Q: The target is a bacterial Fe-S metabolism associated domain-containing protein, and the design is a 63-residue minibinder.

Target sequence: MSNIPQKLSEFLETLSMFSDESQRINLLISYADKFKAVTEEIAQRPYSDENKVPFCESGAYVWVKKNTDGTLKFYFAVENPQGISAKALAAILDKTLSGEKPEAVFNLPDDLVYKIFGQGLSMGKNMGLTGMMQMIQRKSKALSM

Starting binder: GWKLEAFDFFFKSKNEVNVYVKLVKEKDGKEKKKTIVLHLPLDNSKSDKELTKIILEIIEKIL

The predicted pose of the binder on its target:
């Protein structure tokens, strides 16, 4: 149906209204400030490598759980201080995709990281953040079966 | 004093990076936080590891 769930579409529309890159980054930082790491009820240390985002210097981890009604809930950890962008993405994904069905998540377009963060990402940051998106999509697809 | 809580960097152009630095300190049992922005003449030919090392050294000198 729609390629982008309503909450995510509304976030992207709001983000697109900023003409200044610094304003966009400040909005992203506000999401990073609201980031909440996975609780011990969901995952205990040491975290499994199967949840670790590859090539991410922020030290990011992802978990996806399926609710009884078939919707998803997303959880994250970000362990390194170079992690504002990873925390921002995690908080955005939880706010806009938790409660969605798996199909809405694994069908997301492949340009979301660019749409959220713009041209200013280094290649390494682009790789790591894209890896987080891909991991969410793979885990969501696995839960759709 | 102020301690580094988190940071990240974004290129404004091929040879200019903006570093967003989150700082925290505890006063009277409460956390105080602020964000500063550093504008550095670093280019995108450097790896993230190299950029991180340079940026951390600069942050430590400011603190």
């Amino acid at each position: 149906m729609s390629n982008i769930p309503q909450k995510l579409s509304e976030f992207l529309e709001t983000l697109s209204m900023f003409s200044d890159e610094s304003q966009r980054i400040n909005l992203l930082i506000s999401y990073a400030d609201k980031f909440k790491a996975v609780t011990e009820e969901i995952a205990q240390r040491p975290y499994s490598d199967e949840n670790k985002v590859p090539f991410c210097e922020s030290g990011a981890y992802v978990w996806v759980k399926k609710n009884t009604d078939g919707t998803l809930k997303f959880y994250f950890a970000v362990e390194n201080p170079q992690g504002i962008s990873a925390k921002a993405l995690a908080a955005i994904l939880d706010k806009t995709l938790s409660g969605e069905k798996p199909e809405a998540v694994f069908n997301l377009p492949d340009d979301l990281v660019y749409k959220i963060f713009g041209q200013g990402l280094s290649m390494g940051k682009n790789m790591g953040l894209t890896g987080m998106m891909q991991m969410i999509q793979r885990k969501s697809k696995a839960l759709s079966m | 004093g102020w301690k580094l809580e988190a940071f990240d960097f974004f290129f404004k152009s091929k040879n200019e990076v903006n570093v967003y630095v989150k700082l925290v300190k505890e006063k009277d049992g409460k956390e105080k936080k602020k964000t500063i922005v550093l504008h550095l003449p670093l280019d995108n030919s450097k790896s993230d590891k190299e950029l991180t090392k340079i940026i951390l050294e600069i942050i430590e000198k400011i603190l």

How does the binder sit?

A: Its first strand forms backbone hydrogen bonds with target Pro81, Gly83 and Gly120. Binder Asp8 hydrogen-bonds to target Ile84 and Ser85 and forms a salt bridge with Lys125. Binder Phe10 and Tyr20 meet the target helix bearing Ile25 and Ile29. All structures and binding outcomes here are computed predictions, not measurements.

Q: Assume Asp8Glu and Phe10Tyr are introduced. Is binding predicted to drop?

A: Yes, it is predicted to drop. Both new side chains lose contact with target Ser85, and binder Phe7 loses its backbone bonds to Pro81 and Gly83. Glutamate's extra length may displace the strand, though either edit could be responsible. The starting design remains the current lead.

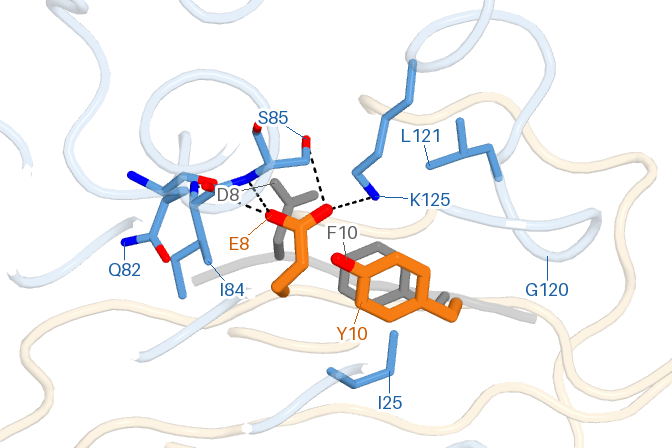
Asp8Glu and Phe10Tyr near target Ile25, Ser85 and Lys125, with old side chains gray, new ones orange and target residues blue. The close-ups each come from a single predicted structure, whose polar contacts are dashed; some don't hold up in repeat predictions, and the text doesn't count them.

Q: How does a variant with Glu5Asp and Phe7Trp fare against the current lead?

A: It is predicted to fare better, and both edits carry forward. Asp5, like the glutamate, only grazes target Pro81. Trp7 keeps the backbone bonds and rests against target Pro81 and Gln82. Its larger ring may cover them better, but the contacts reveal no clear cause.

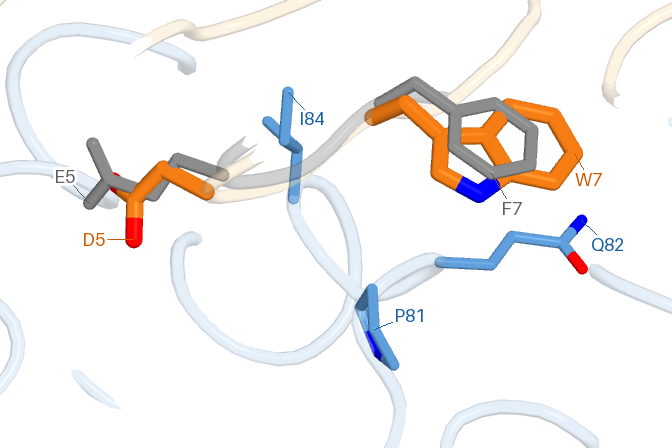
Phe7Trp and Glu5Asp beside target Pro81, Gln82 and Ile84.

Q: What is the predicted effect of Tyr20Arg on complex formation?

A: It is strongly disfavoured. On the second strand, arginine still reaches target Ile25 and Ile29 and adds a hydrogen bond to Asn26. A flexible, charged side chain is probably a poor substitute for a broad ring on these hydrophobic residues.

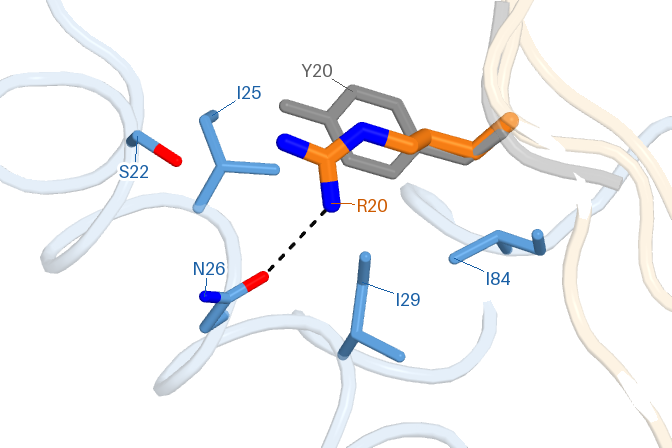
Tyr20Arg with target Ile25, Asn26 and Ile29.

Q: Where does Phe10Ile with Tyr20Lys land?

A: Far below the current lead, with no reliable binding arrangement predicted. The edits remove both rings that cover target Ile25, which plausibly undoes that hydrophobic contact.

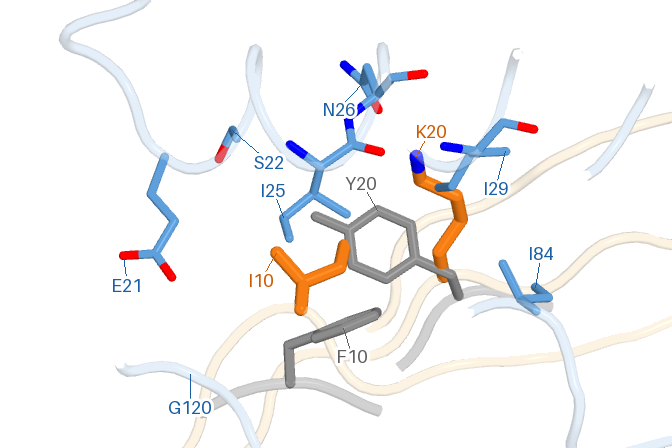
Phe10Ile and Tyr20Lys laid onto the earlier pose, near target Ile25 and Ile29.

Q: Suppose Ala6Met goes in. Does predicted binding fall?

A: No, it rises, and this becomes the current lead. Alanine touches only target Ile84, whereas methionine also reaches Ala32 and Asp33. The longer nonpolar side chain seems to fill available space, enough to outweigh binder Asp5 now sitting near the like-charged target Asp33.

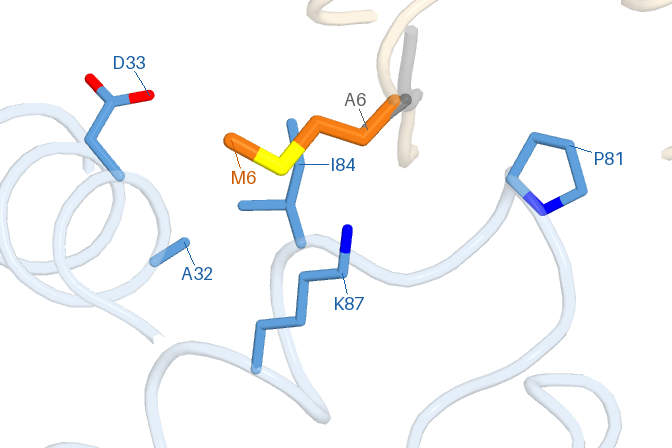
Ala6Met among target Ala32, Asp33 and Ile84.

Q: How do Tyr20Leu and Asp48Trp fare together?

A: Far worse, by prediction. Leu20 keeps target Ile25 and Ile29 and adds Ile84, so hydrophobic contact alone may not replace the ring. On the binder's helix, Trp48 gives up aspartate's hydrogen bonds to target Ser122 and Lys125 and leans on Glu57 and Gln82. Either edit could be costly.

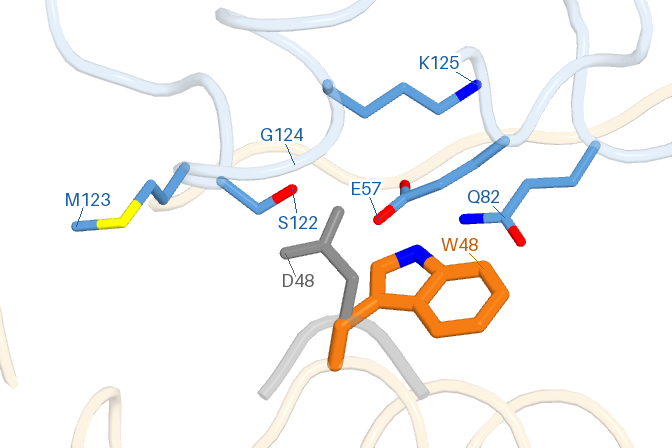
Asp48Trp with target Glu57, Gln82, Ser122 and Lys125.

Q: What would Asp8Arg, Tyr20Met and Asp48Met do to complex formation?

A: It is predicted to be strongly disfavoured, with no dependable placement of the binder. Arg8 puts a positive charge where aspartate pairs with target Lys125, while the Tyr20 ring and Asp48's hydrogen bonding also go. These effects cannot be separated.

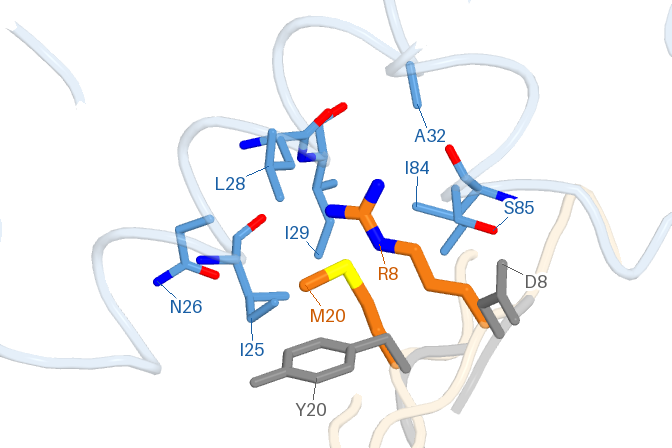
Asp8Arg and Tyr20Met laid onto the earlier pose, near target Ile25, Ile29, Ile84 and Ser85.

Q: Where does a round of Phe11Tyr, Glu26Ile and Ser47Thr land?

A: About on par in predicted binding, so the current lead stays. Tyr11 preserves the backbone bond to target Gly120 and the contacts with Gly120 and Ser122, suggesting room for a hydroxyl. Binder positions 26 and 47 make no lasting target contact before or after.

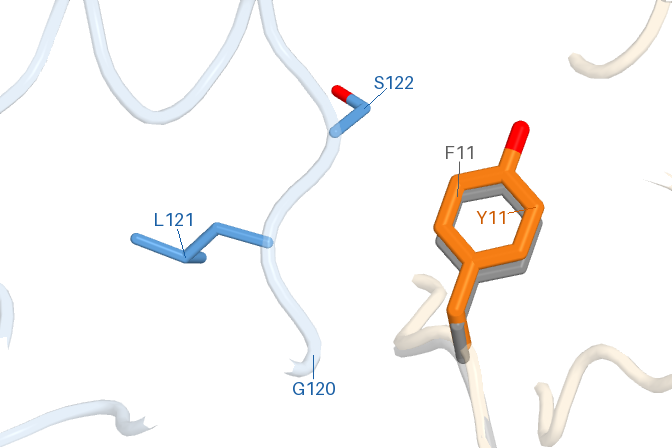
Phe11Tyr beside target Gly120, Leu121 and Ser122.

Q: Assume Trp7Glu and Phe9Leu are made. Is binding expected to weaken?

A: Yes, sharply, and no trustworthy complex is predicted. In the current lead, Trp7 lies against target Pro81 and Gln82, and Phe9 against Ser122 and Lys125. Swapping these rings for an acid and a smaller side chain probably strips the strand of support.

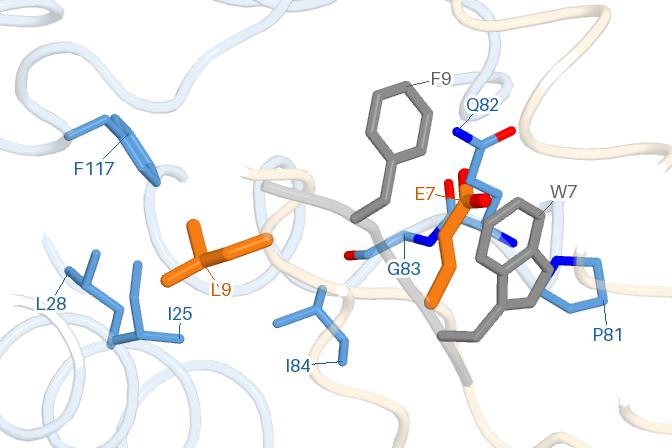
Trp7Glu and Phe9Leu laid onto the earlier pose, with target Pro81, Gln82 and Gly83.

Q: How does Phe9Ile fare by itself?

A: It is predicted to fare far worse. Phe9's contacts with target Ser122 and Lys125, including a backbone hydrogen bond, disappear, and the binder shifts. Isoleucine is hydrophobic too, so the ring's flat shape and reach likely matter.

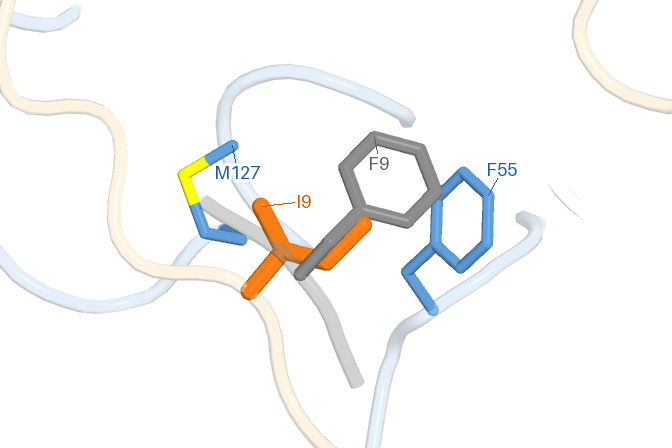
Phe9Ile with the old binder laid onto the new pose, near target Phe55 and Met127.

Q: What is predicted for complex formation with Phe10Tyr and Asp48Ala?

A: It is disfavoured. Tyr10 retains target Ile25 and Leu121 and hydrogen-bonds to Ser85. Ala48 cannot make aspartate's hydrogen bonds to target Ser122 and Lys125, and binder Asp8 and Phe9 also lose some contact with Lys125. That loosening may explain the drop, though the tyrosine could contribute.

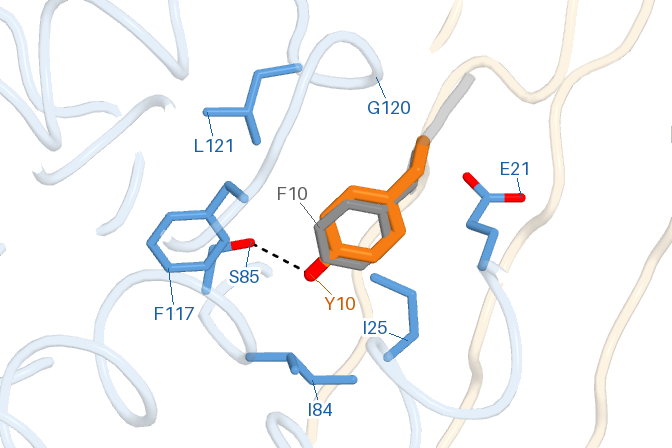
Phe10Tyr with target Ile25, Ser85 and Leu121.

Q: Where do Phe11Tyr and Lys22Ser land?

A: They are predicted to be roughly level with the current lead, which stays. Tyr11 again keeps phenylalanine's contacts. Ser22 gives up lysine's salt bridge to target Asp33 and only brushes Ile29 and Ile84, so that bridge appears dispensable.

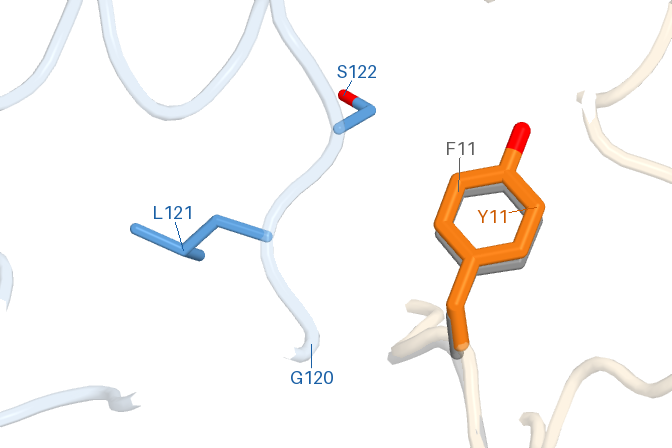
Phe11Tyr next to target Gly120, Leu121 and Ser122.

Q: If Phe10Tyr comes with Tyr20Gln, is binding predicted to drop?

A: Yes, steeply, and the binder finds no convincing position. Glutamine puts a polar amide where the ring covers target Ile25 and Ile29. That fits the other replacements of Tyr20, but Tyr10's share is unknown.

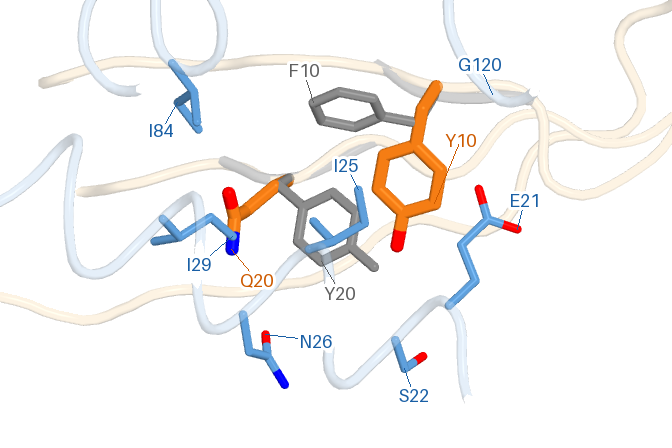
Phe10Tyr and Tyr20Gln laid onto the earlier pose, near target Ile25, Ile29 and Ile84.

Q: How does the variant with Lys22Val, Asn44Arg and Ile58Glu fare?

A: It is predicted to fare better and becomes the current lead. Val22 drops the salt bridge to target Asp33, which binder Lys33 now contacts. From a loop, Arg44 hydrogen-bonds to the backbone of target Gln119 and Leu121, where asparagine has no stable contact. Helix position 58 stays off the interface. No edit can be credited alone.

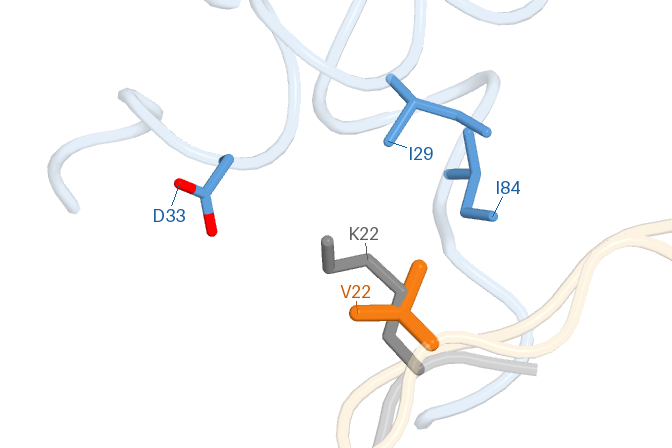
Lys22Val with target Ile29, Asp33 and Ile84.

Q: What do Lys12Val and Arg44Gln mean for complex formation?

A: It is predicted to be about unaffected, so the current lead stays. Binder position 12 only skims target Glu21 either way. Gln44 loses arginine's hydrogen bonds, while binder Tyr20 gains one to Glu21 and Thr52 regains one to Gln82. These may compensate, or Arg44 may contribute little.

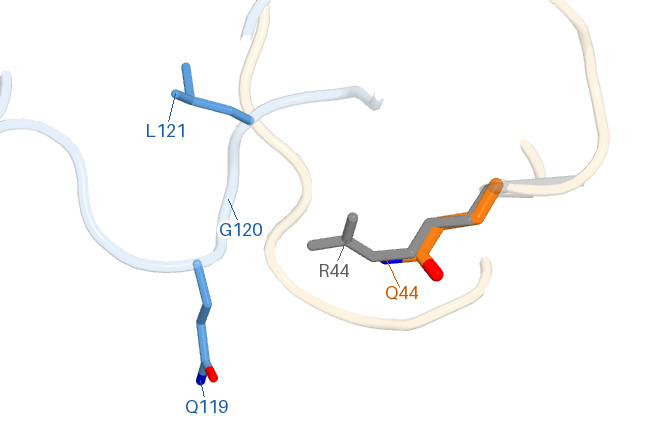
Arg44Gln beside target Gln119, Gly120 and Leu121.

Q: Where does the combination of Met6Val, Phe9Val and Phe10Tyr land?

A: Far below the current lead, with no credible binding arrangement predicted. The short valines probably cannot match Met6's reach to target Ala32 and Asp33 or Phe9's cover of Ser122 and Lys125. Tyr10 also adds polarity near target Ile25 and Leu121, and any of these could matter.

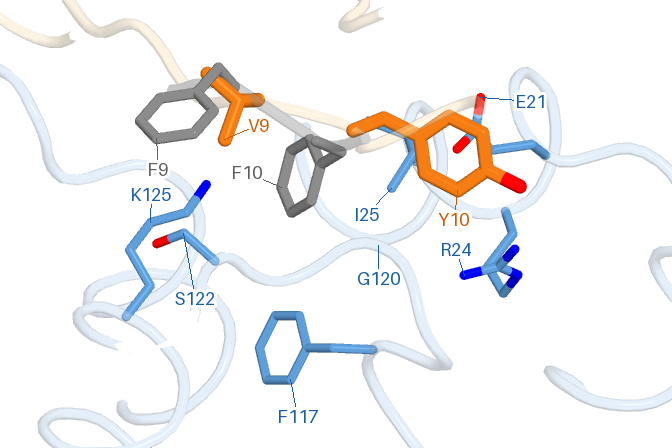
Phe10Tyr and Phe9Val laid onto the earlier pose, near target Ile25, Gly120, Ser122 and Lys125.

Q: Which design is best overall?

A: The one carrying Glu5Asp, Ala6Met, Phe7Trp, Lys22Val, Asn44Arg and Ile58Glu. It is predicted to bind far better than the starting design, and its interface is modelled with confidence.

Final binder: GWKLDMWDFFFKSKNEVNVYVVLVKEKDGKEKKKTIVLHLPLDRSKSDKELTKIILEEIEKIL

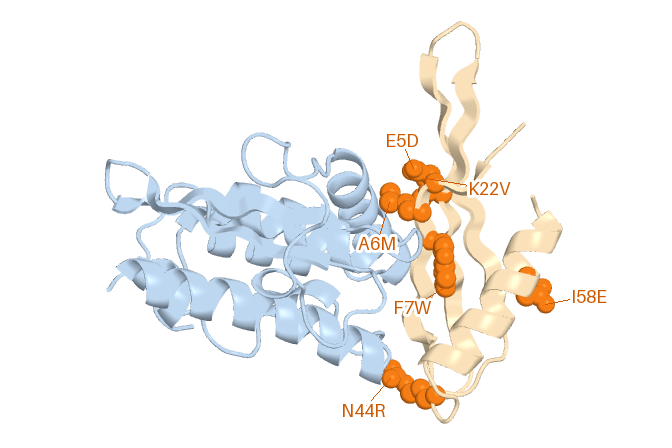
The whole final complex, target pale blue and binder pale orange, with side chains that differ from the start as orange spheres.

Q: What does this target want from a binder?

A: The predictions favour a strand bonded to the backbone of target Pro81, Gly83 and Gly120, with a long nonpolar side chain at binder position 6 and aromatic rings at 7, 9, 10 and 11. The clearest evidence, from single edits, supports Met6 beside target Ala32 and Ile84, Phe9 against Ser122 and Lys125, and the second strand's Tyr20 over Ile25 and Ile29.

Combined edits suggest keeping binder Asp8 for target Ile84, Ser85 and Lys125, and Asp48 for Ser122. They also favour Phe10, since every variant with tyrosine there is predicted to bind worse. Binder position 11 accepts tyrosine, and 22 and 44 appear tolerant. The main thing to avoid is trading the rings at 9 and 20 for aliphatic or polar side chains, even when the replacement offers a new hydrogen bond.